Side-chain edits in a minibinder against a Thermosipho regulator

The surface covered by this 63-residue minibinder lay on a putative transcriptional regulator from Thermosipho. It combined a strand with backbone available for hydrogen bonding, a patch of aromatic and aliphatic side chains, and several charged residues. None of these binders was made or assayed, so all structures and binding effects are predictions.

Target sequence: MYEILKIISSPQLFEVLNFLRNNPNKNPSSIARALGFHTFTVQRYLEVLERFGIVKAKVEKKVGRPSKKYTYVGGNITIDFDDILSMFDLKNKKVREKKKSLRYSYDLKGEKINGVVDIERITKLSDMEGKVLFLIPPFDSEGIQVEKIIEKVKFSEFDILSSLKKLISLEIIEVVE

Starting binder, the first baseline: MKLTETQLEVLKRVLRKEGKLSEEEKISDKELERAREEILNSPKNYVKIKVLGKEIEILFVKN

Predicted structure:
């Protein structure tokens, strides 16, 4: 949700979408060249739009590096303000790890968790998610006050609460009553 | 390579978290230093370390 909200304020995103509406099955560099944008910018827009179902991608096999081609498919995005604002209710609560079985990959230099280990994959966390999770006490503990996490991690309150809500939705952490 | 005091505290936290250590279980400075050396000398992105009689596997990124 946060990522899509950040990019929909950019007029360039809608120029990319309109170009794709008229020119389907294009890779990011072709779109960027046609519109005079940086390829990295276009690629970032398309990755977010794909996650929200506004575009779809087809991986095209090429010599060397695979190429993604995108097609506009339309749709809508629902913003539930009550759901977004509910994350501020976490400030007065404690959180802890949800399961005893949780395993992590660590970034010792970054002083954070790099990812959550499942059977054969590491699900990578963002820098902020990894720093927040590193402070969270184990399953069956009394938990840590969310306000203490906010004090220790040098990010905005909104970003920290958003990270906590995501970790809860992924069943990595839970609210302690 | 030597770790700073801050880096040693980070390592202690990793060992406690991955080892599921209770508050009463304290890692000696000698165990902590041995774990540091095993991590630094590992050719792989993991180590198996014995701490307080427990075998703990730590996965980490190499940089």
């Amino acid at each position: 949700m946060y990522e899509i909200l950040k990019i929909i304020s950019s007029p360039q995103l809608f120029e990319v979408l309109n170009f794709l509406r008229n020119n389907p099955n294009k890779n990011p560099s072709s779109i960027a060249r046609a519109l005079g944008f940086h390829t990295f910018t276009v690629q970032r827009y398309l990755e977010v739009l794909e996650r929200f179902g506004i575009v779809k991608a087809k991986v095209e096999k090429k010599v060397g590096r695979p190429s993604k081609k995108y097609t506009y498919v339309g749709g809508n995005i629902t913003i539930d303000f009550d759901d977004i604002l509910s994350m501020f209710d976490l400030k007065n609560k404690k959180v802890r790890e949800k399961k005893k079985s949780l395993r992590y990959s660590y970034d010792l230099k970054g002083e954070k968790i790099n990812g959550v280990v499942d059977i054969e994959r590491i699900t990578k966390l963002s820098d902020m998610e990894g720093k927040v999770l590193f402070l969270i006490p184990p399953f069956d503990s009394e938990g840590i006050q969310v306000e203490k996490i906010i004090e220790k991690v040098k990010f905005s309150e909104f970003d920290i609460l958003s990270s906590l809500k995501k970790l809860i939705s992924l069943e990595i952490i839970e609210v302690v009553e | 390579m030597k770790l700073t005091e801050t880096q040693l505290e980070v390592l202690k936290r990793v060992l406690r978290k991955e080892g599921k250590l209770s508050e009463e279980e304290k890692i000696s400075d000698k165990e902590l230093e041995r774990a540091r050396e095993e991590i630094l000398n590992s050719p792989k992105n993991y180590v198996k370390i014995k701490v307080l009689g427990k075998e703990i596997e730590i996965l980490f990124v190499k940089n």

In trial 1, the binder with E18W and E57D was predicted to bind far less avidly than the baseline. E18 in the binder's first helix and E57 in its second strand had both formed salt bridges with target R103, and E18 also hydrogen bonded to target Y106. The variant could not be placed reliably. Tryptophan removes a charge and aspartate shortens the reach of one, so either could have hurt.

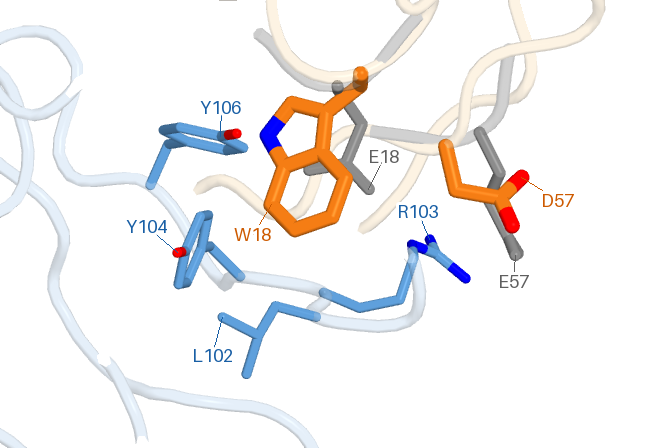
E18W and E57D laid onto the baseline pose near target R103 and Y106, with old side chains gray, new ones orange and target residues blue. Only one of the repeated predictions is pictured each time, with dashes for its possible hydrogen bonds; the text follows the consensus of the predictions, so the two can differ.

Following K17T and F60Y in trial 2, the binder was expected to hold much less tightly. Its helical K17 had paired with target E97, rested on Y104 and I113, and hydrogen bonded to the I136 backbone, while its loop residue F60 only grazed the target. No dependable pose emerged. Threonine was probably too short to replace lysine, though the edits were not separated.

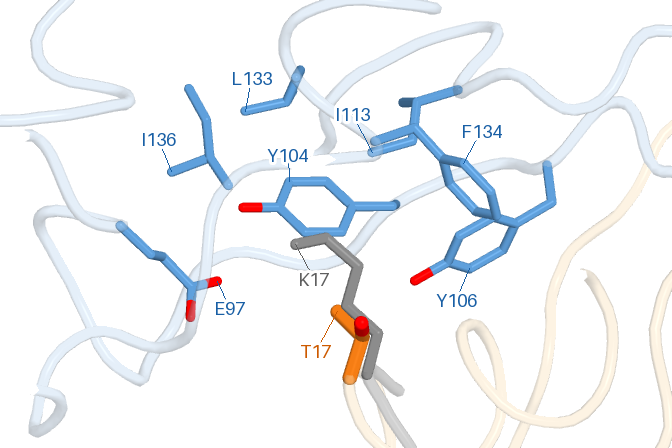
K17T near target E97, Y104, I113 and I136.

What V10L and L59I did in trial 3, basically, was leave predicted binding about as it was, so neither was kept. Binder position 10, in the first helix, still lay against target E111 and F134. Strand position 59 still touched target S105 and V117 and bonded to Y106 backbone to backbone. Both swaps preserved aliphatic character, which may explain the tolerance.

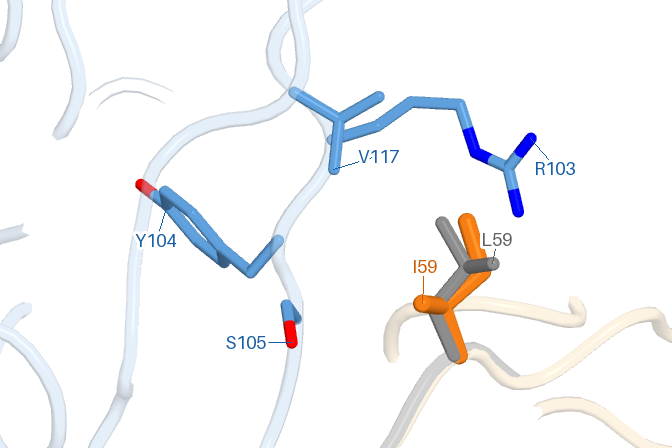
L59I beside target S105 and V117.

Trial 4's binder, with E18I and K20T, was modelled as far less avid than the baseline. Its loop residue K20 had paired with target E97 and hydrogen bonded to the L102 backbone. The new pose was uncertain, but removing charged partners for both E97 and R103 on the target was a plausible cause.

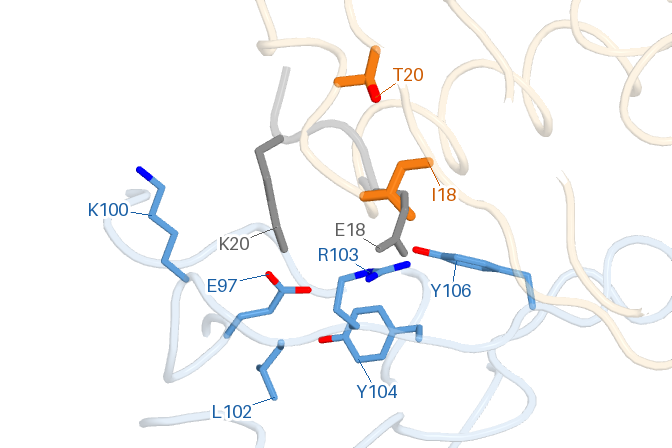
E18I and K20T laid onto the baseline pose near target E97, L102 and R103.

After E18Y and V61R in trial 5, computed binding was far weaker. Binder V61, in a loop, had shared a backbone hydrogen bond with target Y106 and nestled against D107 and N114. With no trustworthy pose, the lost acid at 18 and the longer, positive side chain at 61 both remained suspects.

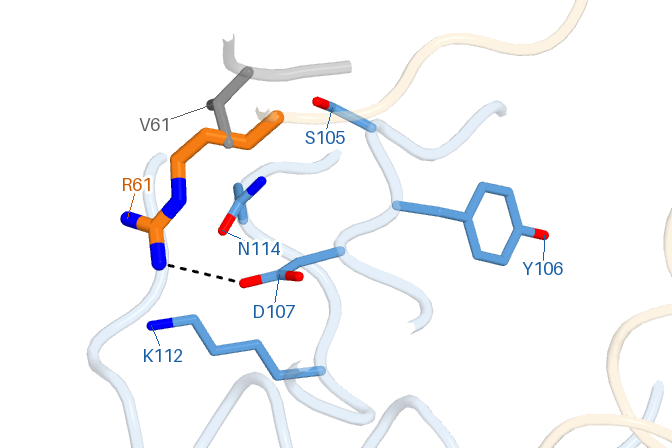
V61R near target Y106, D107 and N114.

The effect of I58W and V61Y in trial 6 was to cut predicted binding sharply. Binder strand residue I58 had only brushed target Y106, and the variant found no convincing placement. Bulky rings might have crowded the pairing with the target strand or disturbed the binder's own fold.

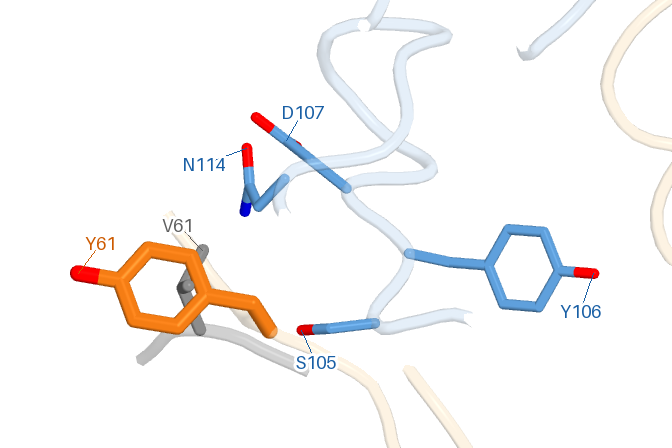
V61Y beside target S105, Y106, D107 and N114.

With E18Q and F60L in trial 7, the binder was expected to be much less avid than the baseline. Glutamine keeps glutamate's size and can hydrogen bond, but cannot form a salt bridge with target R103. That suggested the charge mattered, although the pose was unresolved and F60L could have contributed.

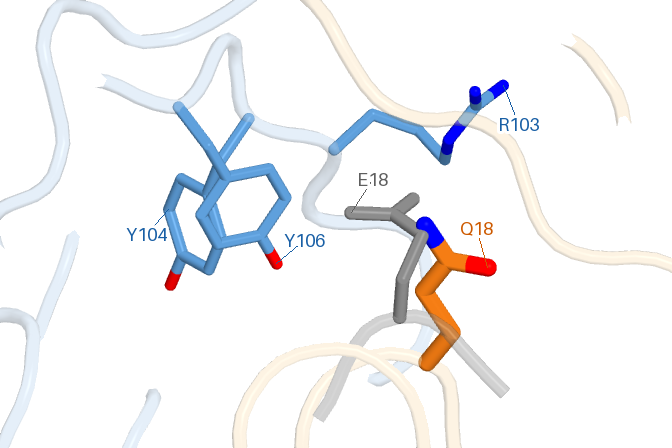
E18Q laid onto the baseline pose near target R103, Y104 and Y106.

Following R13F and E18F in trial 8, the modelled hold was far looser. R13, in the binder's first helix, had leaned on target F134. A ring might suit that neighbor, but no reliable complex showed it, and the acid facing target R103 was again gone.

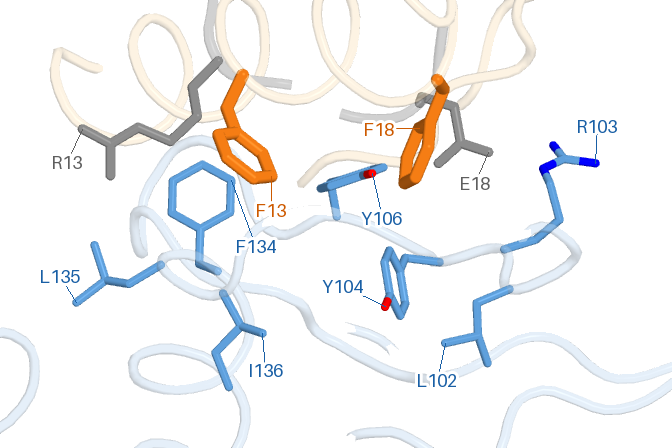
R13F and E18F laid onto the baseline pose near target R103, Y106 and F134.

What E18F and N63Y did in trial 9, basically, was greatly reduce predicted binding. Before considering that pair, however, the proper order places K17R and V61E here as trial 9, with E18F and N63Y belonging to trial 11. K17R and V61E reduced predicted binding. Binder R17 kept its contact with target Y104 and hydrogen bonded to the F134 and I136 backbones, but lost the E97 salt bridge and I113 packing. Binder E61 gained a hydrogen bond to target N114 and left D107, perhaps through charge repulsion. The bridge from binder E18 to target R103 also vanished, and the new bonds apparently did not compensate.

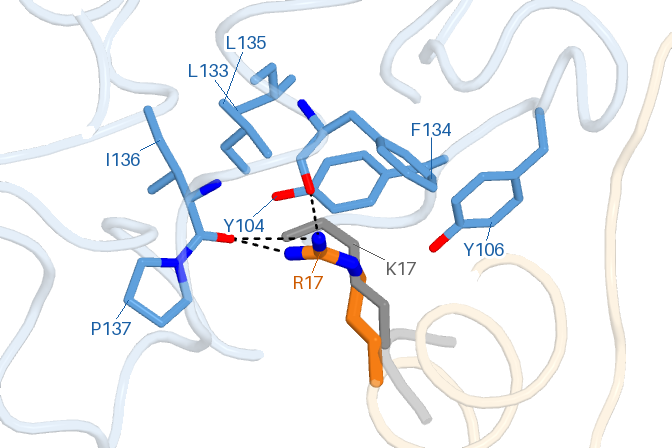
K17R near target Y104, F134 and I136.

The binder with K20E and L59E in trial 10 was predicted to bind far less avidly than the baseline. Its placement was uncertain. The first edit reversed a charge that had faced target E97, and the second put an acid where leucine had covered target V117, so repulsion and lost nonpolar packing were both possible.

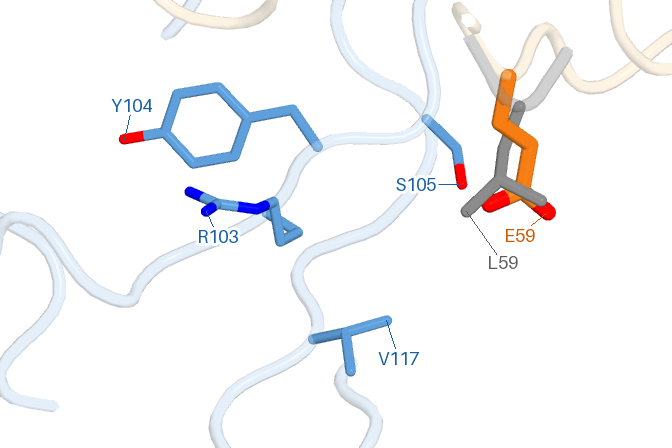
L59E near target R103, S105 and V117.

Following E18F and N63Y in trial 11, computed binding was much less tight, with no credible pose. The binder's terminal N63 had only skimmed target D107 and K109, making the loss of binder E18 the likelier cause.

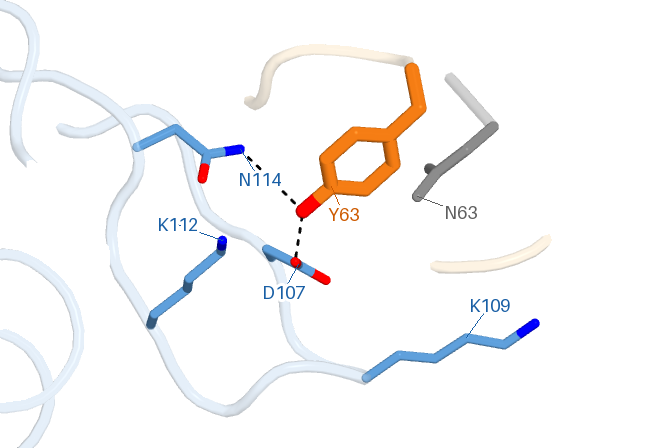
N63Y near target D107 and K109.

What R13I and E57V did in trial 12 was boost predicted binding, and both entered the baseline. Binder I13 rested on target F134 as arginine had, plausibly giving the ring a more hydrophobic partner. Binder V57 gave up the salt bridge to target R103 but hydrogen bonded to it through its backbone. Neither edit could be credited alone.

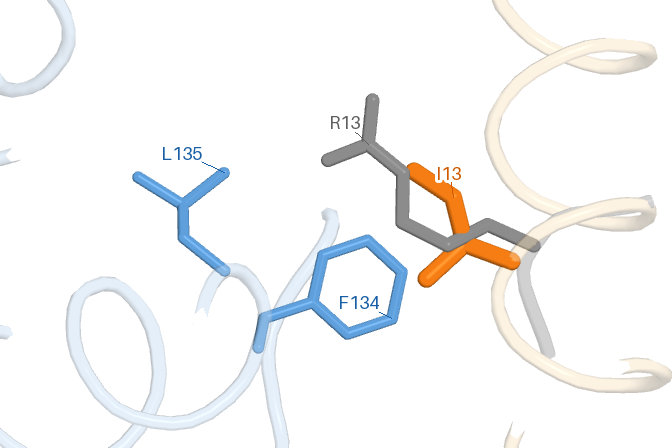
R13I beside target F134 and L135.

Carrying V10F and E18D in trial 13, the binder was expected to bind less avidly than the new baseline. Its F10 added contacts with target L108 and K112, while D18 kept the bonds to target R103 and Y106 but lost one that E18 now made to the Y104 backbone. Binder K17 also lost a hydrogen bond to the target L133 backbone. The shorter acid or larger ring may have shifted the helix.

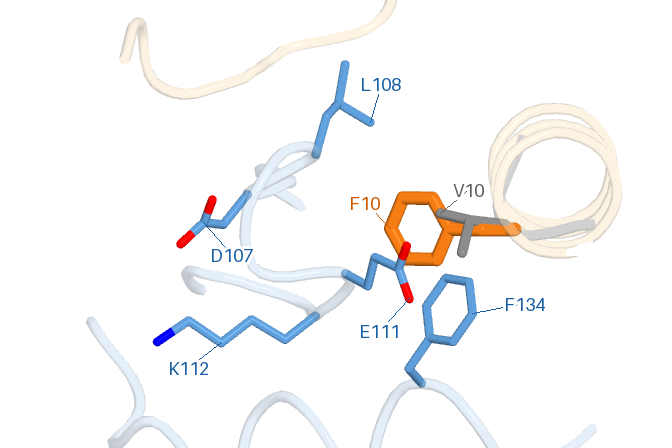
V10F among target L108, E111, K112 and F134.

After T6L and L59I in trial 14, the binder was predicted to hold more tightly and became the baseline. T6 in its first helix had grazed target E111, whereas L6 made no consistent contact. Binder I59 kept leucine's contacts. Elsewhere, binder V57 lost its bond to target R103, and binder K20 came near that like charge. These contacts did not explain the gain.

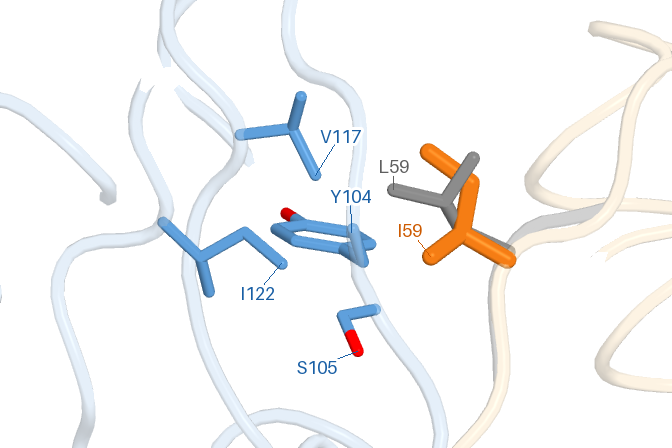
L59I near target S105, V117 and I122.

In trial 16, R36Y and V57E raised computed binding, and both were kept. Binder position 36, in the second helix, had no lasting target contact before or after. The restored E57 made a salt bridge and a backbone hydrogen bond to target R103, and binder K20 no longer sat close to that arginine. Better charge pairing was a reasonable explanation, though an indirect effect of Y36 remained possible.

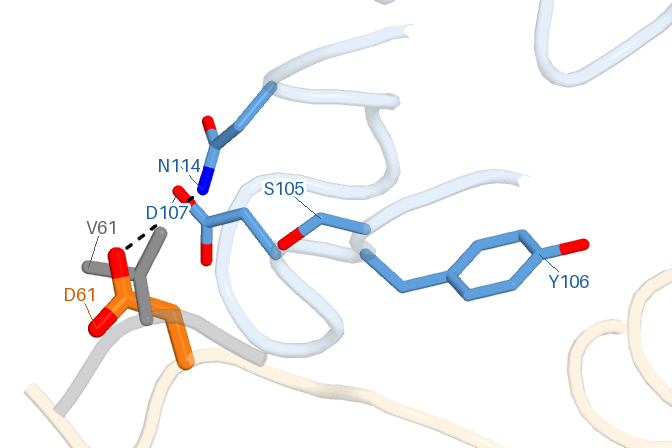
V57E beside target R103.

That comparison followed trial 15, in which the binder with V10L and V61D was predicted to bind far less avidly than the trial 14 baseline, and neither edit was carried forward. It had no dependable pose. Since V10L had been tolerated in trial 3, suspicion fell on placing an acid beside target D107.

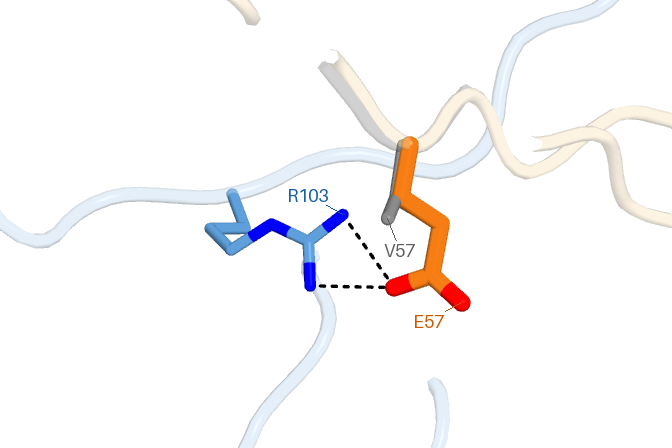
V57E from trial 16, shown with target R103.

The best design overall came from trial 16. It differed from the start by T6L, R13I, R36Y and L59I, and was predicted to bind far better, with a confidently modelled interface in which binder L6 touched target E111.

Final binder: MKLTELQLEVLKIVLRKEGKLSEEEKISDKELERAYEEILNSPKNYVKIKVLGKEIEIIFVKN

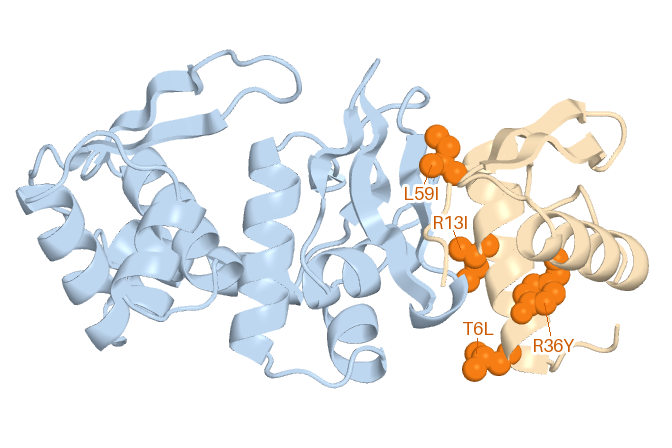
The final complex, with the target pale blue, the binder pale orange and side chains that differ from the start as orange spheres.

The predictions favored a binder helix with aliphatic side chains at 10, 13 and 14 against target F134, lysine at 17 reaching target E97, and glutamate at 18 engaging target R103, Y104 and Y106. They also favored keeping lysine at 20 by the target loop, and compact nonpolar residues at 59 and 61, whose backbones paired with target Y106. Position 57 accepted valine or glutamate, with glutamate in the best design. The things to avoid were replacing binder E18, even with aspartate, giving up K17 or K20, and putting charge at 59 or charge or bulk at 61, although each warning rested on paired edits.